The target is a DUF1330 domain-containing protein from Mycolicibacterium.

Target sequence: MNGERPDLEALSRLPADRPVVMVNLMKFTAQGRDGYQRYVDEATPHLKRIGARVRYAGDRRESVLGSDVWWDAIMVVEYPSPQAFIDMVTDPGYRDAHRLRNDALERHELIATTAWS

Starting antibody Fv, with the heavy chain (HC) and light chain (LC) each numbered sequentially: VH: EVQLQESGPSLVKPSQTLSLTCSVTGDTNIFARWSWIRKFPGNKLEYMGYIRNDGEAYYHPSLKSRISITRDTSKNQHYLQLSSVTTEDTATYYCANGPLSYWGEGTLVTVSA VL: DIVLTQSPATLSVTPGDSVSLSCRASQSVSDYLHWYQQKSHESPRLLIKYASNLESGIPSRFSGSGSGTDFTLSINSVETEDFGMYFCQQDKSLPFTFGGGTKLEIK

Folding the sequences together gives this model.
């Protein structure tokens, strides 16, 4: 249970009444793409319940400027508030999704942002 | 709130191609897995295949030479094509989304001369 | 292909009985084993995912147990709305497969 847990206190420092956009940077295990699909499937009802939506997802292809990066894929998800994200990840019903995500990823980072627009 | 509905012909002649559309309404994640399952007479279920969030499709090996699963994310639709059908393909066809939590109502397709 | 063998094929019970339905896999599926209910003229309904995790909205009289090759769906105190077909399904290895089903019917 203590593998990769979000820093919920960091989220409490964001504006509570504004959307938060989570940037997921991911490196898959050798078998991890199918495992990550299972995670996306399991997470979808939870995302819908709390009003989140996927803004973008894609594979890393080429580093056009700068050095090579470590991640294979990115997924960008908008949550209506920091509390919505907290409610999702602390829901006991999210347990299967959390395990599937952890099992699929060799390395990941999850970065909270607030949108310019 | 998510609703899936299969559409297409209910009767198909042998050797033709069966074409079905799954239309999804409600707030859906276009990056979820979209699956096709069929139920034969006698209550046998077969997982026919799915399309993954990156667009890769996977098919049951017994169907691989005659099945195609595709999607149009702008229309929230996914499609099944099954070529060279025989009477053994008579079944109720379902589309499903996510971890098979959302199923369509199913559509009976009969293959008969 | 991983074959899922469900037993018994038919289970006749009186409302109020407690029952167990078996699903055996021909090789390990770890905990990637899911249980569905299908009543007449309805679409399948997910009951249990990952062997033991009750789906939201499913009554607590349903429970699942097992891992590897031997799995059990239990219904504590069967109610009249529980009669119908029950299927197990594995998504550990392609092709994904269903069991042959257990019919739960009134005695």
């Amino acid at each position: 249970m203590n593998g990769e847990r979000p820093d919920l206190e960091a989220l409490s420092r964001l504006p509570a009444d504004r959307p938060v956009v989570m940037v997921n940077l991911m490196k898959f295990t050798a078998q991890g793409r199918d495992g990550y699909q299972r995670y996306v499937d399991e997470a979808t009802p939870h995302l819908k319940r709390i009003g989140a939506r996927v803004r973008y997802a894609g594979d890393r292809r080429e580093s056009v400027l700068g050095s090579d990066v470590w991640w294979d894929a990115i997924m960008v998800v908008e949550y209506p508030s920091p509390q919505a994200f907290i409610d999702m990840v602390t829901d006991p019903g999210y347990r299967d999704a959390h395990r599937l995500r952890n099992d699929a990823l060799e390395r990941h980072e999850l970065i909270a942002t607030t949108a310019w627009s | 709130e998510v609703q899936l509905q299969e559409s297409g012909p209910s009767l198909v002649k042998p050797s033709q191609t069966l074409s079905l559309t799954c239309s999804v309404t409600g707030d859906t994640n276009i990056f979820a897995r979209w699956s096709w399952i069929r139920k034969f007479p006698g209550n046998k279920l077969e997982y026919m295949g799915y399309i993954r969030n990156d667009g890769e499709a996977y098919y049951h090996p017994s169907l691989k030479s005659r099945i195609s699963i595709t999607r149009d994310t702008s229309k929230n639709q996914h499609y099944l094509q099954l070529s060279s059908v025989t009477t053994e393909d008579t079944a109720t066809y379902y589309c499903a989304n996510g971890p098979l939590s959302y199923w369509g109502e199913g559509t009976l397709v009969t293959v008969s001369a | 292909d991983i074959v899922l063998t469900q037993s018994p094929a038919t289970l006749s019970v009186t409302p109020g009985d407690s029952v167990s339905l078996s699903c055996r896999a021909s090789q390990s599926v770890s905990d990637y084993l899911h249980w569905y209910q299908q009543k007449s003229h309805e679409s399948p309904r997910l009951l249990i995912k990952y062997a033991s995790n009750l789906e939201s909205g499913i009554p607590s009289r349903f429970s699942g147990s097992g891992s590897g090759t031997d799995f059990t769906l239990s219904i504590n105190s069967v109610e009249t709305e529980d009669f119908g077909m029950y299927f197990c399904q594995q998504d550990k290895s392609l092709p994904f497969t269903f069991g042959g089903g257990t019919k739960l019917e009134i005695k």

All structures and binding changes described here come from a computational model that assesses predicted interfaces, and none is measured.

The first design combines HC D27Q, R33K and Y102F. In the starting sequence, HC R33 lies against target Q37 and D41, holding D41 by a salt bridge and a backbone hydrogen bond. HC Y102 grazes target P45, and HC D27 has no consistent partner. The design scores far below the start, which stays as the parent sequence. The model cannot place the variant reliably. Disturbing the arginine's contacts is a plausible cause, but this result cannot separate the three mutations.

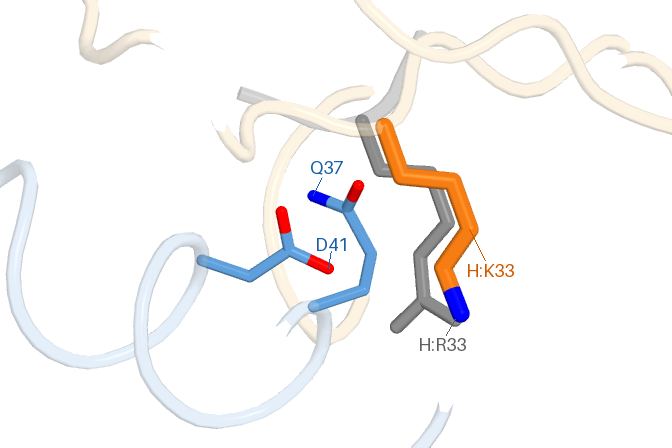
HC R33K is overlaid on the parent pose beside target Q37 and D41, with the old side chain in gray, the new one in orange and target residues in blue. Dashes in these pictures mark polar contacts in a single prediction; a bond that most other predictions lack is treated as absent in the text.

HC F31R puts a positive charge in CDR-H1, replacing a ring that rests on target V54 and A57. Predicted affinity is much lower, and the mutation is dropped. No dependable complex emerges. Valine and alanine side chains offer nothing to compensate a charge, so arginine is probably a poor match for this patch.

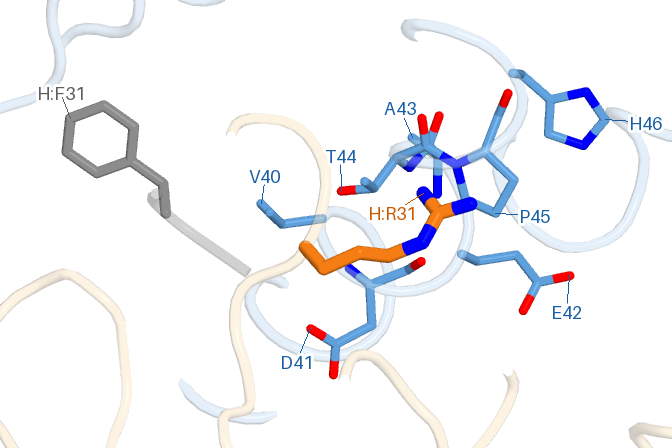
HC F31R is overlaid on the parent pose, with target residues V40 through H46.

Next, HC R33K is made alone, changing the residue that touches target Q37 and pairs with target D41. It comes out behind in the prediction, so arginine stays. The lysine's contacts are uncertain, but positive charge alone appears insufficient. Arginine's longer reach and flat, hydrogen-bonding guanidinium group may both matter here.

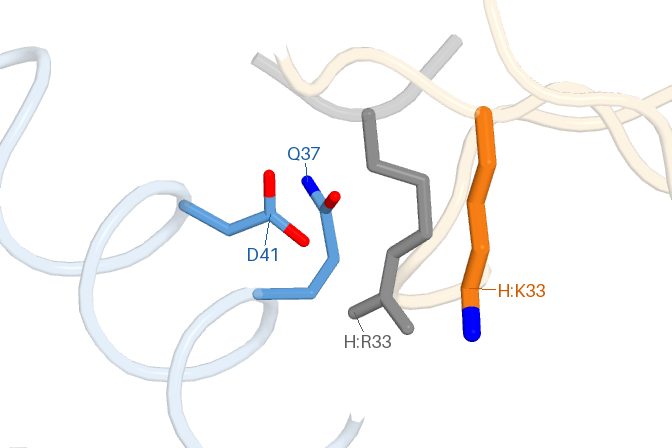
HC R33K is shown with target Q37 and D41.

LC Y50K replaces a CDR-L2 tyrosine that leans on target L100. The modelled interface improves, and this design becomes the parent sequence. LC K50 forms a salt bridge with target D96, which likely helps offset the lost ring contact. Other contacts adjust too: HC D27 pairs with target K48, HC F31 reaches target Y56, and HC N53 hydrogen-bonds to target Q37. In exchange, HC R33 loses its backbone hydrogen bond with target D41, and some packing against target T44 and E42 disappears.

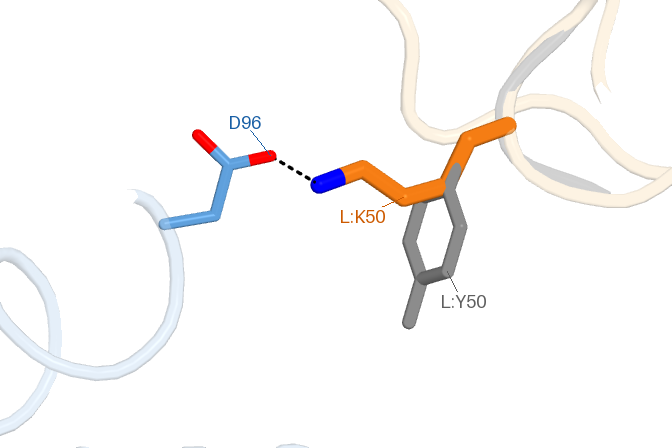
LC Y50K is shown beside target D96, with the earlier binder overlaid on the new pose.

HC G98S adds a small side chain to a CDR-H3 glycine that only brushes target D41. The design scores well below the parent sequence and is set aside. Its binding geometry is unresolved. The loop may need a backbone shape that favors glycine, or there may be no room for a side chain.

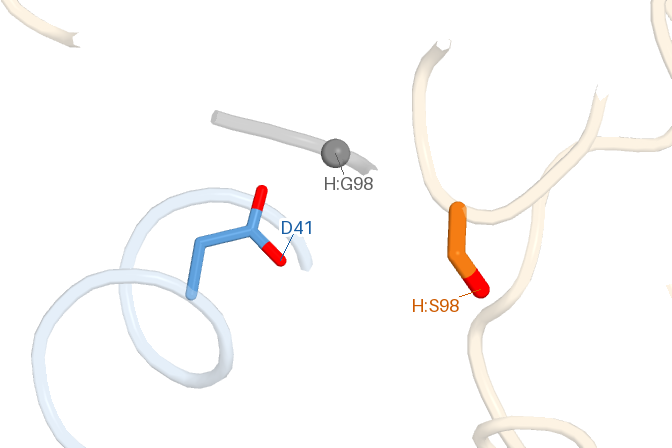
HC G98S is shown next to target D41.

LC D91T changes a CDR-L3 aspartate that now engages target R38 through both a salt bridge and a backbone hydrogen bond. The mutation is predicted to diminish binding and is not kept. Threonine preserves the backbone bond, and LC K92 gains one to the same arginine, but the salt bridge is gone. That suggests the negative charge itself is useful.

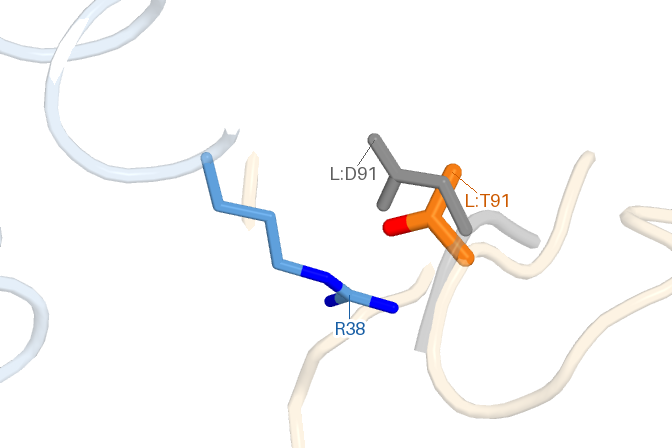
LC D91T is shown with target R38.

HC P99S replaces the CDR-H3 proline that sits against target D41. The modelled interface deteriorates sharply, and the parent sequence stands. With no trustworthy placement, contacts cannot explain the result. One possibility is that, in this sequence context, the loop relies on proline's rigidity.

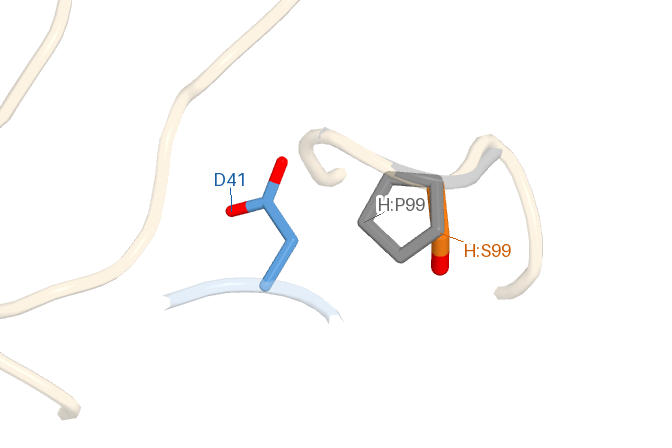
HC P99S is overlaid on the parent pose near target D41.

HC P99K swaps the same proline, next to target D41, for a long, positively charged side chain. This design comes out far behind in the prediction and is discarded. Although lysine could in principle pair with the aspartate, the model finds no convincing arrangement. A nearby opposite charge may count for little if the loop cannot present the side chain to it.

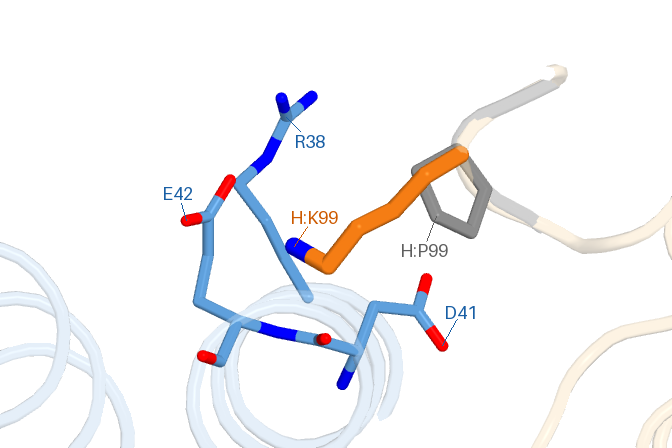
HC P99K is overlaid on the parent pose with target R38, D41 and E42.

Another design joins HC D27N, HC G98N and LC Y32F. In the parent sequence, HC D27 forms a salt bridge with target K48, HC G98 skims target D41, and LC Y32 lies against target R38. Predicted affinity is far lower, and none of the mutations is retained. The new contacts cannot be assigned. Losing the glycine is a reasonable suspect given HC G98S, though removing the aspartate's charge or the tyrosine's hydroxyl could also contribute.

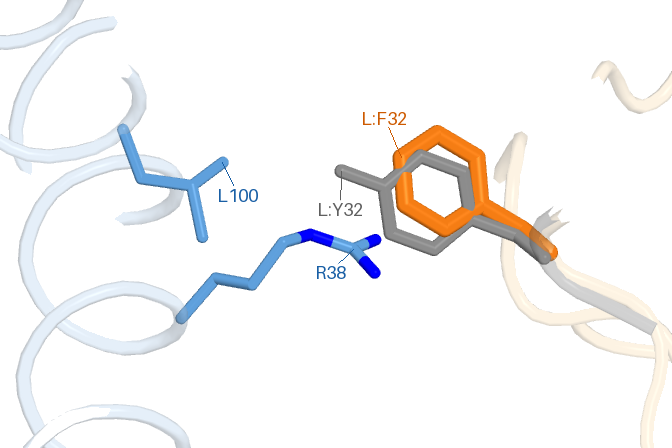
LC Y32F is overlaid on the parent pose with target R38 and L100.

LC D91Y puts an aromatic ring in place of the aspartate that pairs with target R38. It scores far below the parent sequence, so aspartate remains. The model does not settle on a complex. Like threonine, tyrosine removes the charge, and its extra bulk may explain the larger penalty.

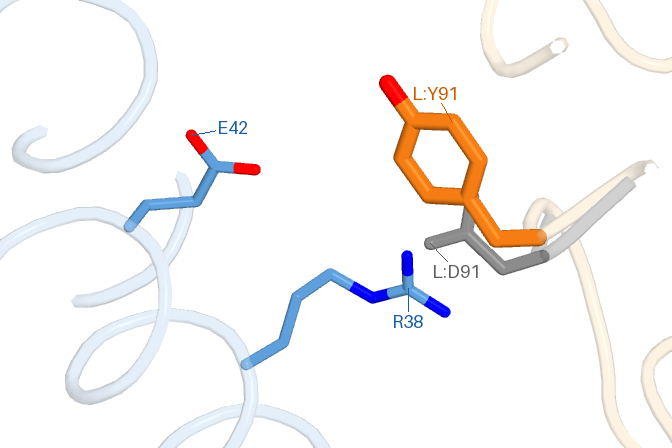
LC D91Y is overlaid on the parent pose with target R38 and E42.

LC L94R alters a CDR-L3 leucine in marginal contact with target D34. Predicted affinity is essentially unchanged, and the mutation is not carried forward. The arginine does form a salt bridge with target D34. The cost of desolvating and ordering a flexible charged side chain may cancel what the pair gains.

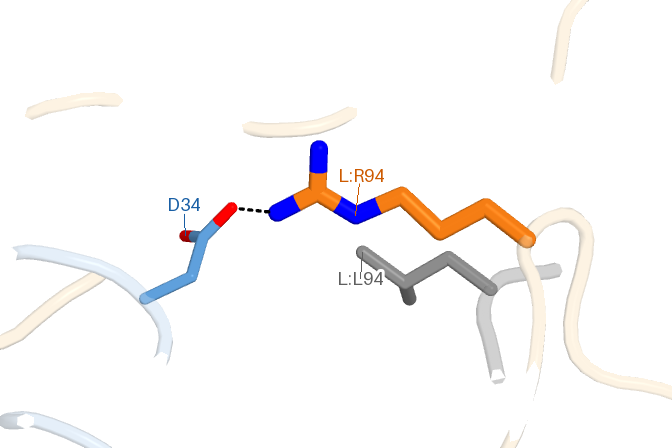
LC L94R is shown with target D34.

HC A32I, R52S and G98W are then made together. HC A32 and G98 lightly touch target Q37 and D41, respectively. HC R52 forms a salt bridge with target D34 and rests against target Q37 and the like-charged target R33. The combination is predicted to diminish binding greatly and is dropped. No reliable structure shows why. Enlarging two small residues could crowd the interface, while serine gives up the salt bridge, but the effects cannot be told apart.

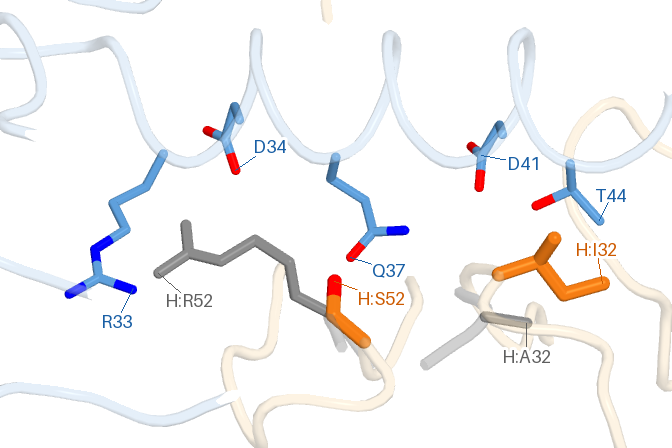
HC R52S and A32I are overlaid on the parent pose with target R33, D34, Q37, D41 and T44.

HC F31Y adds a hydroxyl to the ring that contacts target V54, Y56 and A57. The modelled interface deteriorates severely, leaving the parent sequence in place. The tyrosine's position is uncertain. Together with HC F31R, the result suggests that this patch tolerates extra length or polarity poorly.

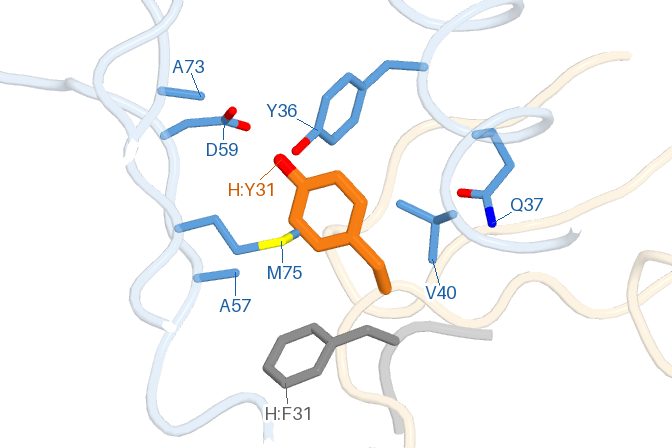
HC F31Y is shown among target Y36, Q37, V40, A57, D59, A73 and M75.

HC F31L exchanges that same ring, on target V54, Y56 and A57, for a smaller, branched hydrocarbon. Predicted affinity is higher, and the mutation joins LC Y50K in the parent sequence. Leucine nestles against target V40, V54 and M75 and makes a backbone hydrogen bond with target Q37. Its neighbor HC I30 also reaches target V54. A compact, nonpolar side chain seems to fit this surface better than phenylalanine, and much better than tyrosine or arginine.

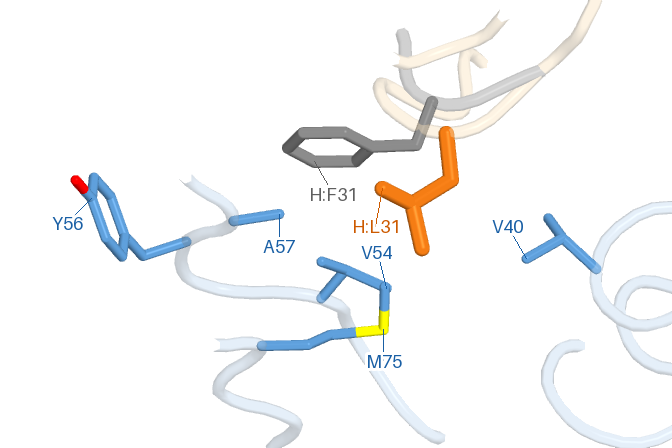
HC F31L is shown with target V40, V54, Y56, A57 and M75.

HC D54W replaces a CDR-H2 aspartate that now forms a salt bridge with target R33. The design comes out far behind in the prediction and is not adopted. Tryptophan lies against target Q37, and the salt bridge vanishes. HC Y50 also loses a hydrogen bond to target D34, while HC R52 loses its packing on target Q37 and its close approach to the charge of target R33. The new ring contact probably cannot make up for the lost polar interactions.

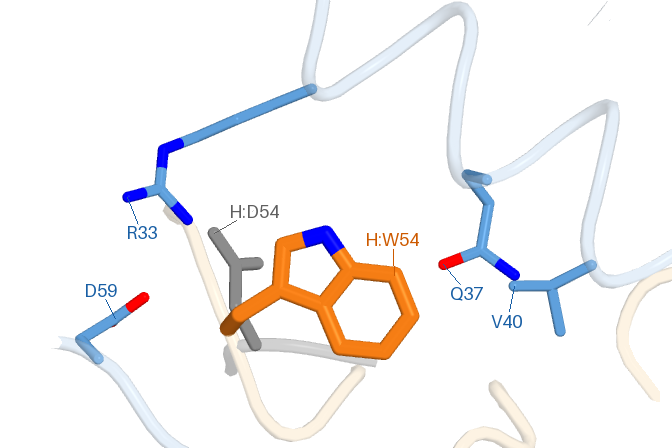
HC D54W is shown with target R33, Q37, V40 and D59.

The next design carries HC R33H, HC P99K and LC D91G. HC R33 touches target Q37 and pairs with target D41, HC P99 rests on that same aspartate, and LC D91 pairs with target R38. It scores far below the parent sequence and is rejected. The model gives no credible binding mode. Each position has already proved sensitive to a single mutation, so any or all could contribute.

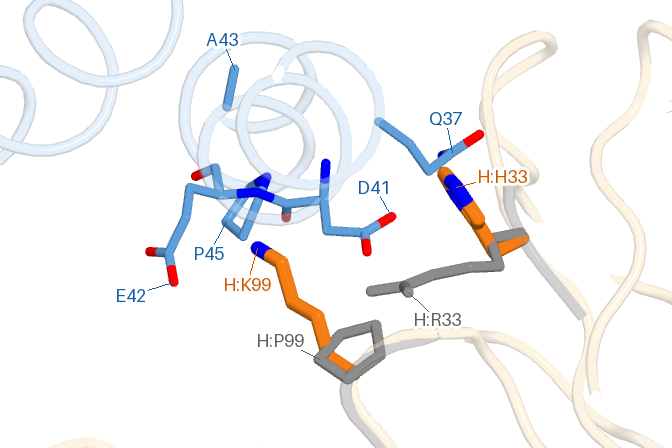
HC R33H and P99K are overlaid on the parent pose with target Q37, D41, E42, A43 and P45.

HC G26W and P99S are combined with LC K50Y, which restores the starting tyrosine. Beforehand, HC G26 has no lasting contact with the target, HC P99 sits against target D41, and LC K50 pairs with target D96. The set is predicted to boost binding, and all three mutations are kept. The antibody shifts on the target. HC W26 lies across target T44 and K48, HC S99 stays against target D41, and LC Y50 contacts target E42 and D96, hydrogen-bonding to E42.

In the shifted pose, HC N29 takes over the contact with target V54 from HC I30 and L31. HC R52 hydrogen-bonds to target Q37, HC Y102 settles against target P45, and HC D27 loses its salt bridge to target K48. The surface covered by tryptophan may help, but no design tests it alone. HC P99S by itself scores far below its parent sequence, and lysine earlier scores above tyrosine at LC 50, so these mutations are either outweighed here or act differently together.

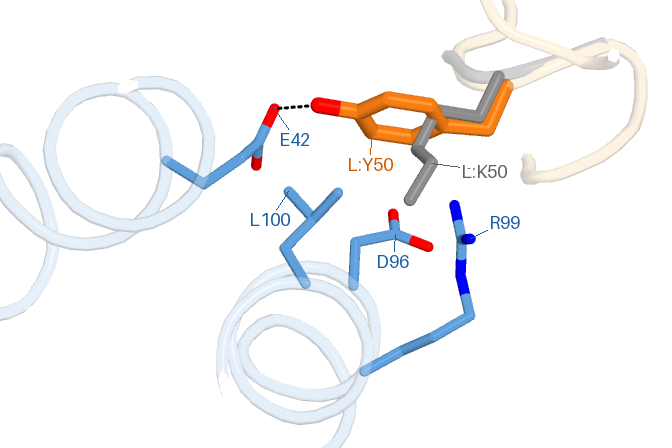
LC K50Y is shown with target E42, D96, R99 and L100, with the earlier binder overlaid on the new pose.

This design is the best overall. It differs from the start by HC G26W, F31L and P99S, with the LC back at its original sequence. It scores far above the starting design, although confidence in its predicted interface is only moderate.

Final sequence: VH: EVQLQESGPSLVKPSQTLSLTCSVTWDTNILARWSWIRKFPGNKLEYMGYIRNDGEAYYHPSLKSRISITRDTSKNQHYLQLSSVTTEDTATYYCANGSLSYWGEGTLVTVSA VL: DIVLTQSPATLSVTPGDSVSLSCRASQSVSDYLHWYQQKSHESPRLLIKYASNLESGIPSRFSGSGSGTDFTLSINSVETEDFGMYFCQQDKSLPFTFGGGTKLEIK

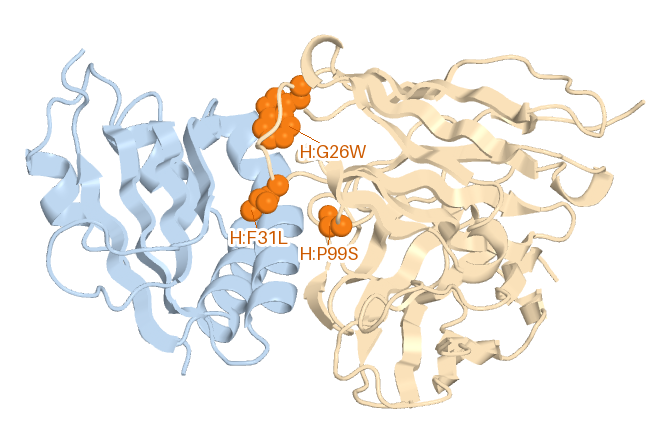
The whole final complex is shown with the target in pale blue, the binder in pale orange and the side chains that differ from the start as orange spheres.

Against this target, the predictions favor a binder that follows the helical stretch from target Q37 to K48, reaching the strand residue V54 and the helix bearing D96 and R99. The best-supported charged contacts are HC R33 with target D41, where lysine is no substitute, and LC D91 with target R38, where aspartate is preferred even though only its backbone bond persists in the final pose. HC 31 favors a compact hydrophobic residue such as leucine near target V40, and HC 98 favors glycine.

Around that core, LC Y32 rests on target R38, LC D31 pairs with target R99, and LC K49 and N53 engage the acidic patch of target E42 and D96, though none of these is tested alone. LC 50 can meet that patch with lysine or tyrosine, apparently depending on the pose. Tryptophan at HC 26 and serine at HC 99 are supported only as part of the final combination.

The predictions disfavor long or polar residues such as arginine and tyrosine at HC 31, added bulk at HC 98, replacing HC P99 on its own, and trading the aspartates at HC 54 or LC 91 for aromatic rings. An extra salt bridge to target D34 from LC 94 brings no clear predicted gain.